# Nanobody substitutions against ATP synthase subunit epsilon

The target is F0F1 ATP synthase subunit epsilon from Bacteroidales.

Target sequence: MLVNVYTPEFTRSFEASAVFLPGSSAPFEVLPGHAPIISTLEAGELRWRGAEGEESLAIKSGAVRVSNDTVEICAEV

Starting nanobody, numbered sequentially rather than by an antibody scheme: QVQLQESGGGLVQAGGSLRLSCAASGSIDDSLNWTWYRQAPGKQREWVATMLYSGYPDYASSVEGRFTLSRDNAKNTVYLQMNSLKPEDTAVYYCNLKNLGEEYWGQGTQVTVSS

Predicted complex (target, then binder):
């Protein structure tokens, strides 16, 4: 899956096999083939499975859009 | 400015143990992740293990079960306990502290495992 992270301070793009998101209702996971979704994110750990193990970013708030195995995240850090 | 200093490397016989330390100096953001990499001569740098800022440890399959991460937040230090060492573990081990927004590297510590 392609992941795009947009913040006021930086933009990053990377490949991930799984993304774990701090959803406003509950934490949730996005895997390849996930149905389209738009959701808000609360403060917490944005975590993903990359080629070099798991990585994470602490965020204060944000939103996510998932479609066509692309995960687009706008976040405040 | 953050500076990382690795220590604890050395020469050890196969089957032996070493504990590497990585100490951070300066004011560090407590939301950065600690990563160990290693590089043998003539080879590409290899991911070894990561301690996420949340305390979650993750290991490369080649070291899982033999290497253990731990952290002392009061000392801004991460440890890599390396047990059951093999000659294939011979490399310079690098400490890395990063997130998507910033990244810091140590200078490395040599680990040599003799047969």
């Amino acid at each position: 899956m392609l992941v795009n992270v947009y913040t006021p301070e930086f933009t990053r793009s990377f490949e991930a096999s799984a993304v774990f998101l701090p959803g406003s209702s509950a934490p949730f996971e996005v895997l390849p083939g996930h149905a389209p979704i738009i959701s808000t994110l609360e403060a917490g750990e944005l975590r993903w499975r990359g080629a070099e193990g798991e990585e994470s970013l602490a965020i204060k708030s944000g939103a996510v859009r998932v479609s066509n195995d692309t995960v687009e995240i706008c976040a405040e850090v | 400015q953050v500076q990382l200093q690795e220590s604890g490397g050395g020469l050890v016989q196969a089957g032996g143990s070493l504990r590497l330390s990585c100490a951070a100096s300066g004011s560090i953001d407590d939301s950065l992740n600690w990563t160990w990499y290693r590089q043998a001569p003539g080879k590409q740098r290899e991911w070894v293990a990561t301690m996420l800022y949340s305390g979650y440890p993750d290991y490369a399959s080649s070291v899982e079960g033999r290497f253990t991460l731990s952290r002392d937040n009061a000392k801004n230090t991460v440890y890599l306990q390396m047990n059951s060492l093999k000659p294939e573990d011979t490399a310079v081990y690098y400490c890395n502290l990063k997130n998507l927004g910033e990244e810091y590297w140590g200078q490395g510590t040599q680990v040599t495992v003799s047969s």

All structures and binding effects described here are computed predictions, not measurements.

## 1. Y53M and L100T

The binder's Y53, in CDR2, rests against target E45, S56 and A58. Its L100, in CDR3, nestles among target V5, F10, R12, F14, W48 and L57, with a backbone hydrogen bond to R12. Together, Y53M and L100T are predicted to weaken binding greatly.

No reliable bound structure emerges. Small, polar threonine may suit that largely hydrophobic pocket poorly, but its effect cannot be separated from that of Y53M.

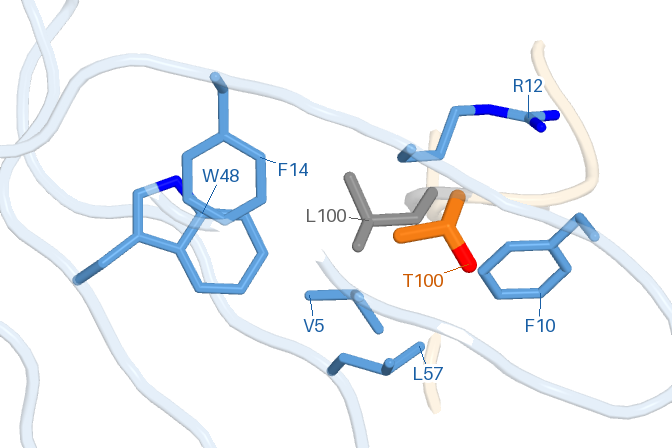
L100T overlaid on the earlier pose, with the old side chain gray, the new one orange, and target V5, F10, R12, F14, W48 and L57 blue. Here and below, any dashes link polar atoms that lie close in one sampled model; the description keeps to bonds found in a majority of the models.

## 2. T50S

T50S removes a methyl group from a CDR2 residue that only grazes target E54. The variant is predicted to be strongly deleterious.

Its placement on the target is uncertain, and so faint an original contact does not explain the loss.

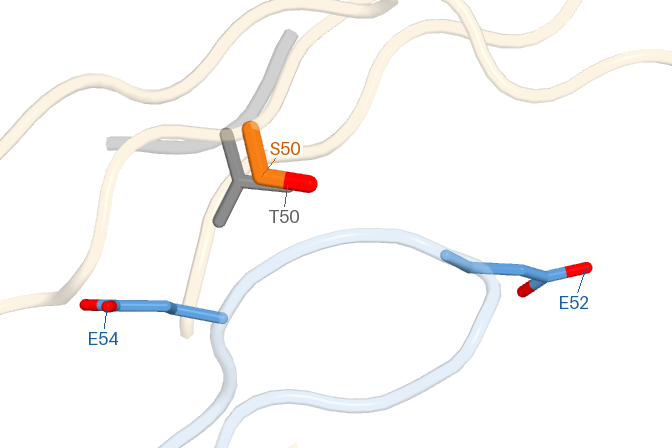
T50S beside target E52 and E54.

## 3. S31I

In CDR1, S31 makes marginal contact with target A58, and S31I puts a branched, hydrophobic side chain there. The prediction is much weaker binding.

The variant has no dependable binding geometry. Branching close to the backbone may be awkward here, though no contact shows this.

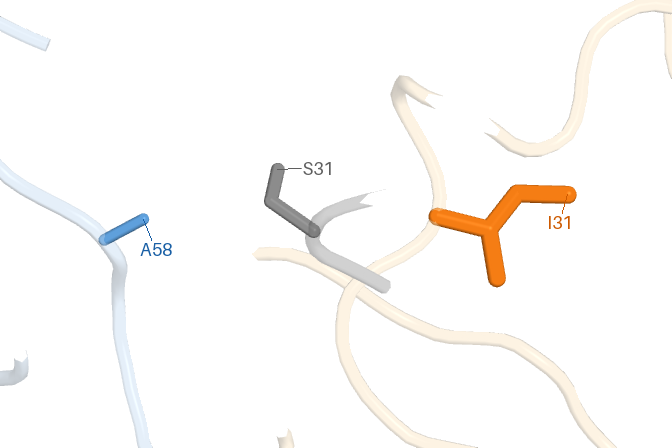
S31I superimposed on the earlier pose, near target A58.

## 4. Y53R and Y56F

Both substitutions replace CDR2 tyrosines: Y53 lies against target E45, S56 and A58, and Y56 against target E54. The pair is predicted to weaken binding sharply.

The complex cannot be modelled with confidence. Arginine might seem a natural partner for target E45, but losing the ring at 53 or the hydroxyl at 56 may outweigh any attraction.

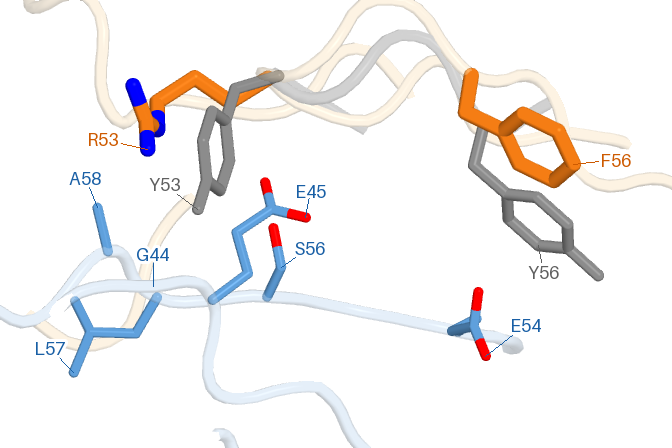
Y53R and Y56F with target E45, E54, S56 and A58.

## 5. S31K

S31K replaces the CDR1 serine that brushes target A58 with a long, positively charged lysine. This is predicted to be beneficial, and the variant succeeds the starting design as the incumbent.

K31 now packs against target A58, while binder Y53 loses contact with target S56. Given the result with isoleucine, the likely advantage is flexible, unbranched reach rather than hydrophobicity alone.

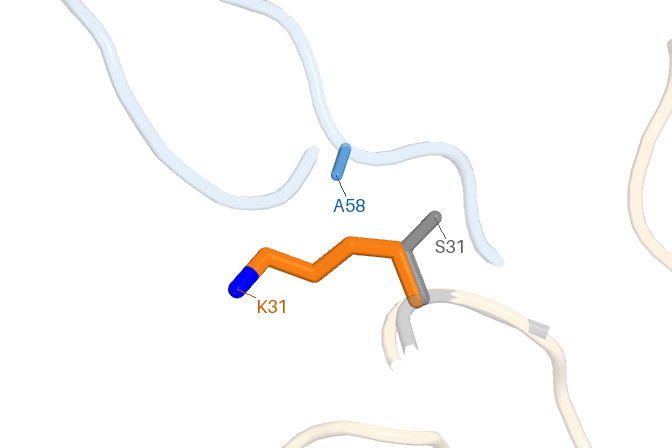
S31K next to target A58.

## 6. Y53F and D58W

Y53F removes the hydroxyl from the ring touching target E45 and A58. D58W replaces a CDR2 aspartate that forms a salt bridge with target R49 and hydrogen-bonds to the backbone of target E54, lying against that residue despite their like charges. Binding is predicted to weaken severely.

No trustworthy pose results. Tryptophan may be too bulky for this polar site, although Y53F could also contribute.

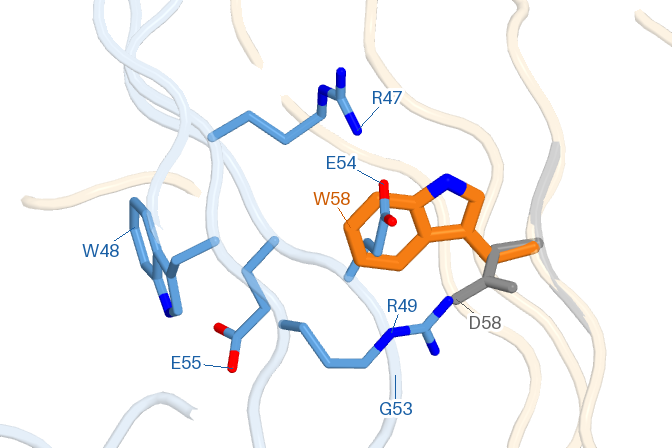
D58W laid over the earlier pose, near target R47, R49, G53 and E54.

## 7. G101L and E103S

In CDR3, G101 lightly touches target F10 and R12, while E103 has no lasting target contact. Combining G101L with E103S is predicted to be neutral, so the incumbent stays.

L101 settles against target F10, but binder L100 loses contact with target V5. The gain and the loss may simply cancel.

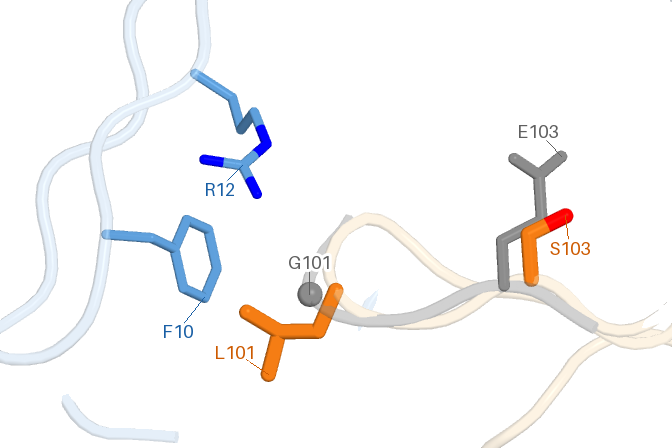
G101L and E103S with target F10 and R12.

## 8. L52F and G101T

L52F enlarges a CDR2 leucine seated against target R47, E54, E55 and S56, and G101T adds a side chain where glycine skims target F10 and R12. The combination is predicted to be highly deleterious.

The bound arrangement is unresolved. A rigid ring may not fit the leucine's space, or threonine may restrict the CDR3 backbone.

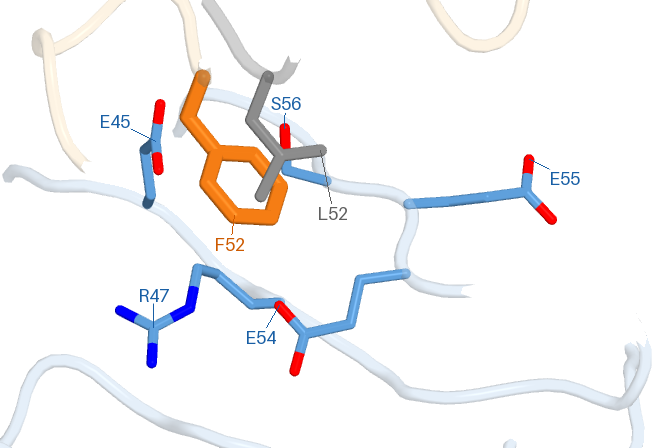
L52F among target E45, R47, E54, E55 and S56.

## 9. N33Q and N99V

N33, in CDR1, hydrogen-bonds to both the backbone and side chain of target S56, and N99, in CDR3, leans on target L57. With N33Q and N99V, predicted binding weakens greatly.

There is no reliable pose to inspect. Glutamine's extra length could misalign the hydrogen bonds, but the valine may be responsible too.

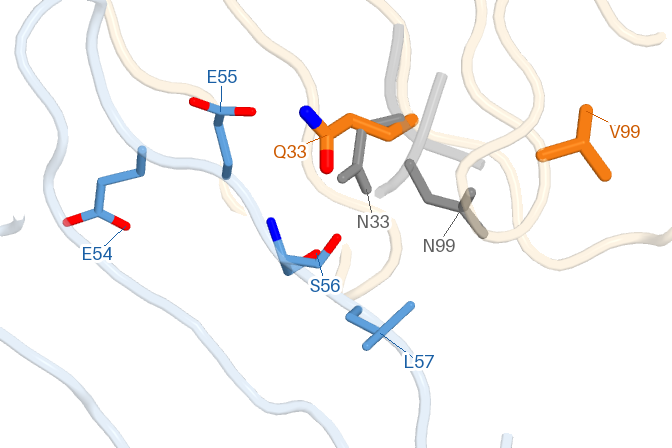
N33Q and N99V placed on the earlier pose, along target E54 to L57.

## 10. L52A and Y56L

L52A shortens the leucine contacting target R47, E54, E55 and S56. Y56L replaces a tyrosine that, in the incumbent, only grazes target E54. The variant is predicted to weaken binding.

A52 reaches only target E55, and L56 holds no steady contact. Binder T50 gains a hydrogen bond to the target E52 backbone, Y53 regains target S56, and D58 shifts its packing from target E54 to G53. These adjustments apparently fail to replace the lost packing.

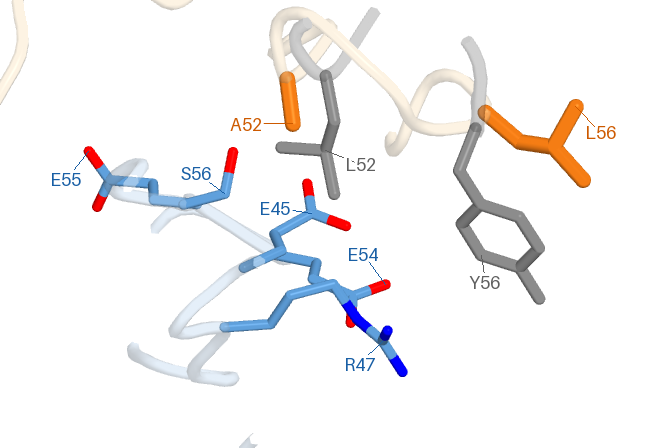
L52A and Y56L facing target R47, E54, E55 and S56.

## 11. L52V and Y56H

Here valine replaces L52, which spans target R47 and E54 to S56, and histidine replaces Y56, at the edge of target E54. The effect is predicted to be strongly deleterious.

H56 gains a hydrogen bond to target E54, while V52 keeps target E55 and S56 but loses R47 and E54. Shorter reach at 52 is a plausible cost, though the contacts do not explain why this variant fares worse than the alanine-containing one.

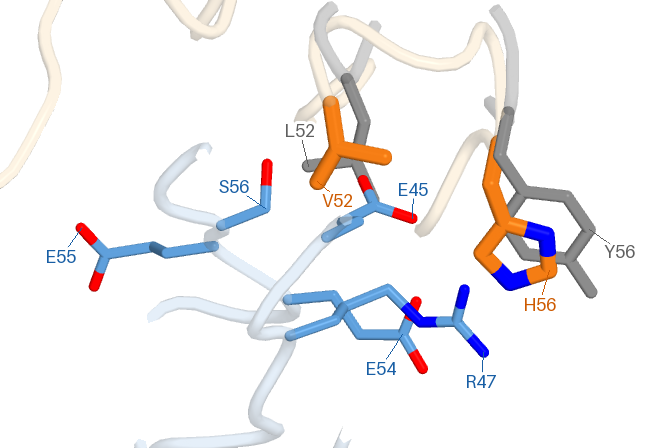
L52V and Y56H opposite target R47, E54, E55 and S56.

## 12. Y53F and L100Y

Y53F alters the ring lying on target E45 and A58, and L100Y replaces the leucine in the pocket around target V5, F14 and W48. A large weakening of binding is predicted.

The variant finds no convincing placement. Tyrosine may be too large or polar for the pocket, but Y53F remains a possible cause.

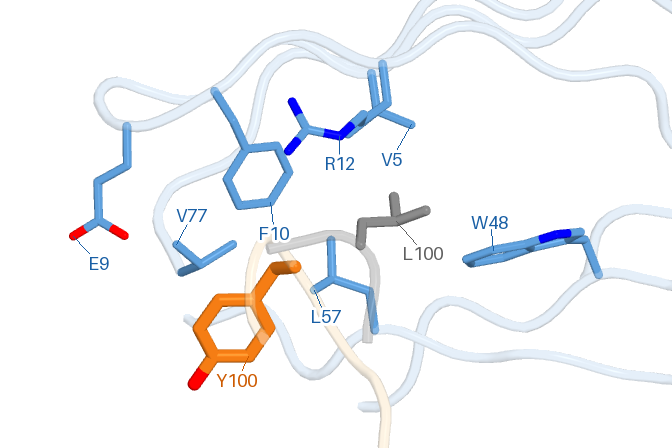
L100Y overlaid on the earlier pose, among target V5, F10, R12, W48 and L57.

## 13. L100F

L100F alone exchanges the leucine enclosed by target V5, F10, R12, F14, W48 and L57 for a nonpolar ring. It is predicted to be severely deleterious.

No confident complex is obtained. Because phenylalanine is also hydrophobic, the pocket probably selects for size and shape as well.

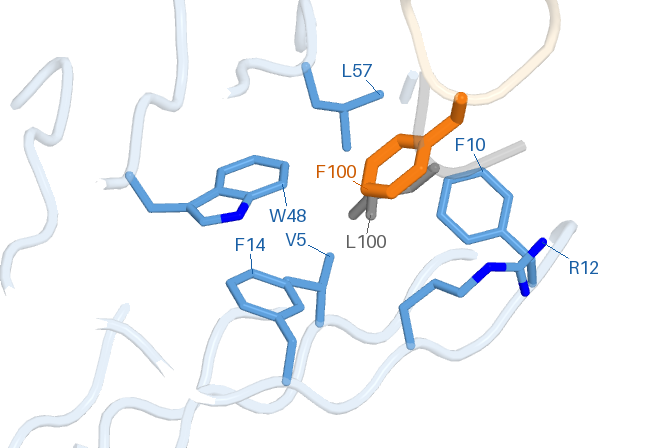
L100F with target V5, F10, R12, F14, W48 and L57.

## 14. L52W

L52W introduces the largest aromatic side chain where leucine meets target R47, E54, E55 and S56. Binding is predicted to weaken drastically.

Its docking geometry is uncertain, with crowding a likely cause. Smaller and larger replacements have both fared poorly, suggesting a leucine-sized space, although only this variant isolates position 52.

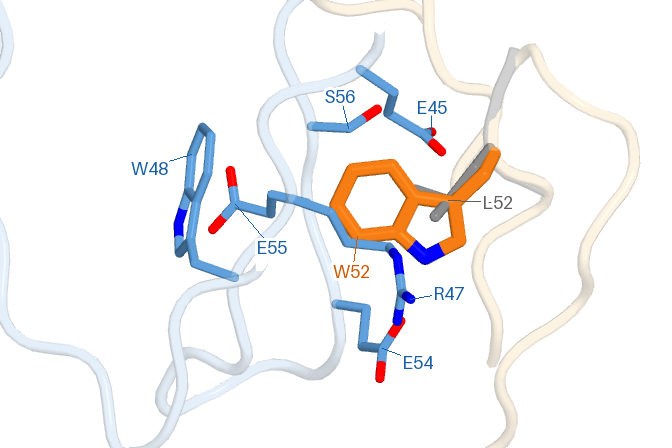
L52W superimposed on the earlier pose, near target R47, E54, E55 and S56.

## 15. N99S

N99S shortens the CDR3 asparagine resting on target L57. The substitution is predicted to be deleterious.

S99 makes no persistent target contact, so serine is probably too short to maintain that packing.

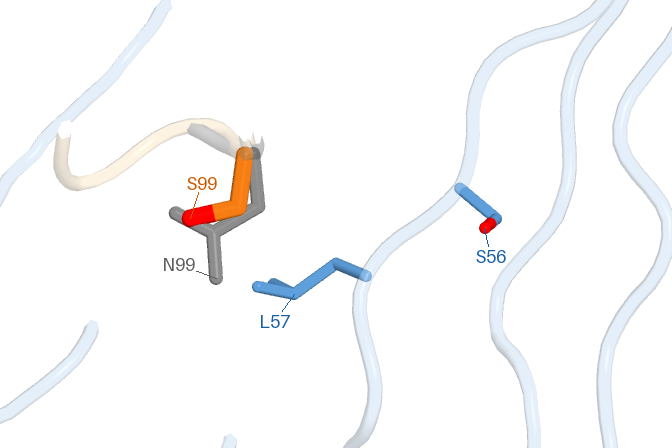
N99S beside target S56 and L57.

## 16. Y56K and E103S

Y56K puts a positive charge where tyrosine scarcely reaches target E54, and E103S removes a negative charge with no stable target contact. The pair is predicted to strengthen binding, and both join S31K in the incumbent.

K56 forms a salt bridge with target E54, despite the nearby positive charge of target R47. Contact with target S56 passes from binder L52 to Y53, and D58 stops packing against E54. The salt bridge is the likeliest explanation, since E103S also appeared in a neutral variant, but neither substitution is tested alone.

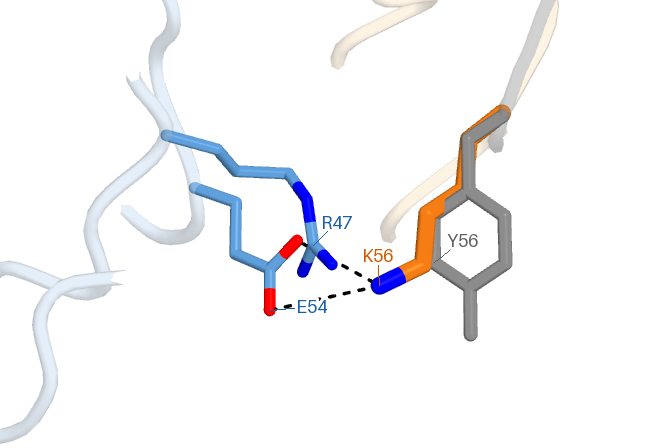
Y56K with target R47 and E54.

## 17. K56R and D58N

K56R exchanges the lysine paired with target E54 for arginine. D58N neutralizes the aspartate that pairs with target R49 and hydrogen-bonds to the E54 backbone. This variant is predicted to be beneficial and becomes the incumbent.

R56 keeps the salt bridge and adds packing against target R47, despite their like charges. N58 gives up the R49 salt bridge but retains the backbone hydrogen bond and lies against target G53 and E54. Contact with target S56 returns from binder Y53 to L52. Closer packing and less negative charge near E54 may both help, with the credit shared in unknown proportion.

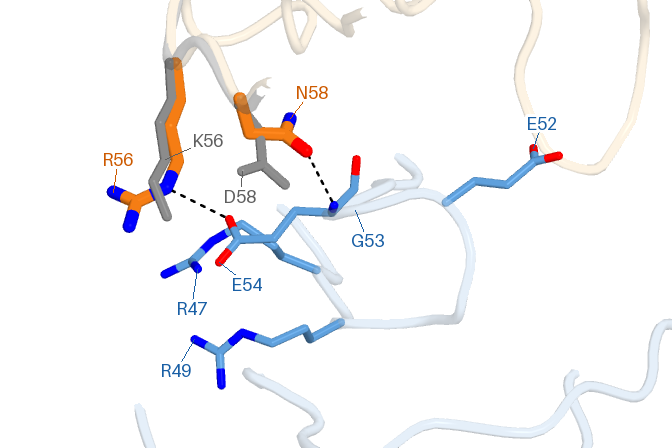
K56R and D58N among target R47, R49, G53 and E54.

## 18. S54H

S54, in CDR2, hydrogen-bonds to target E45, and S54H swaps its hydroxyl for an imidazole ring. The prediction is far weaker binding.

H54 touches E45 without the hydrogen bond, while binder L52 loses target S56 and binder R56 loses its packing against target R47. The ring seems both to forfeit a polar interaction and to disturb its neighbours.

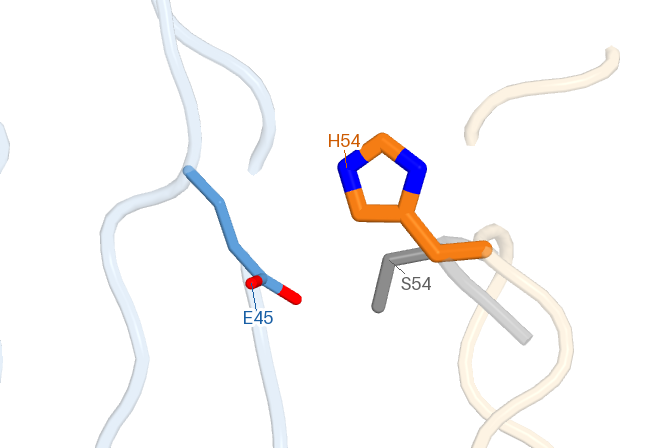
S54H next to target E45.

## 19. R56Y and L100I

R56Y restores tyrosine where arginine engages target E54 and R47. L100I changes the branching of the leucine that now contacts target V5, F10, R12, F14 and W48. Together they are predicted to weaken binding.

Y56 only brushes E54, with no salt bridge. I100 keeps the backbone hydrogen bond to target R12 and trades target F14 for L57. The lost charge pair is a plausible cause, though altered pocket fit may contribute.

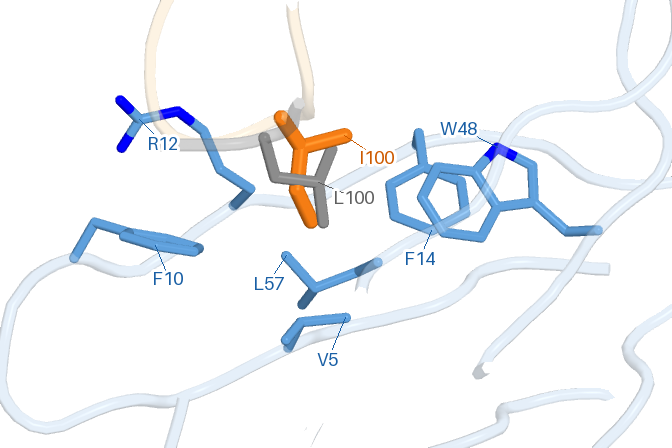
L100I with target V5, F10, R12, F14, W48 and L57.

## The best design and what the target favors

Variant 17 is the best overall. Relative to the start it carries S31K, Y56R, D58N and E103S, and it is predicted to bind much more strongly, with a confidently modelled interface.

Final sequence: QVQLQESGGGLVQAGGSLRLSCAASGSIDDKLNWTWYRQAPGKQREWVATMLYSGRPNYASSVEGRFTLSRDNAKNTVYLQMNSLKPEDTAVYYCNLKNLGESYWGQGTQVTVSS

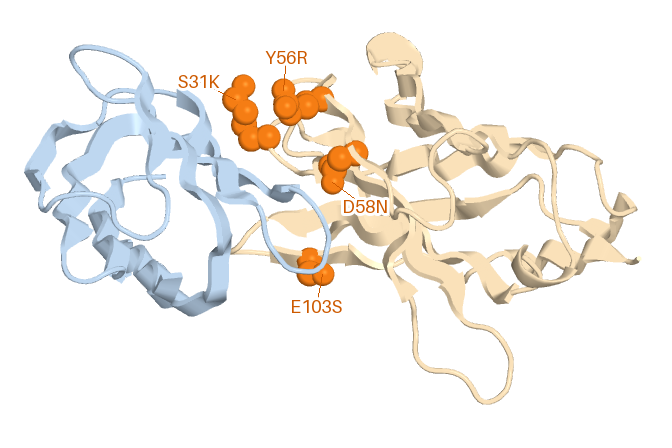
The final complex, with the target pale blue, the binder pale orange and the side chains that differ from the start as orange spheres.

The predictions favor leucine at binder position 100, in the hydrophobic pocket around target V5, F10, F14 and W48, and leucine at 52, against target R47 and E54 to S56. Around these they favor retaining well-placed polar groups: binder N33 bonding to target S56, S54 bonding to target E45, and N99 reaching target L57. Binder Y53 covers target E45 and A58, though it is never substituted alone. Framework Y37 and W47 contact the target's E52–G53 loop and remain untested.

The predicted gains come with a long, flexible side chain at binder 31, a positive one at 56 to pair with target E54, and a neutral amide at 58 that preserves the backbone hydrogen bond. The evidence for the latter two comes from paired substitutions.

The predictions disfavor aromatic rings in place of either leucine, isoleucine at 31, histidine at 54, and shortening to serine at 50 or 99. Overall, they favor keeping the closely fitted side chains and adjusting reach and charge around them.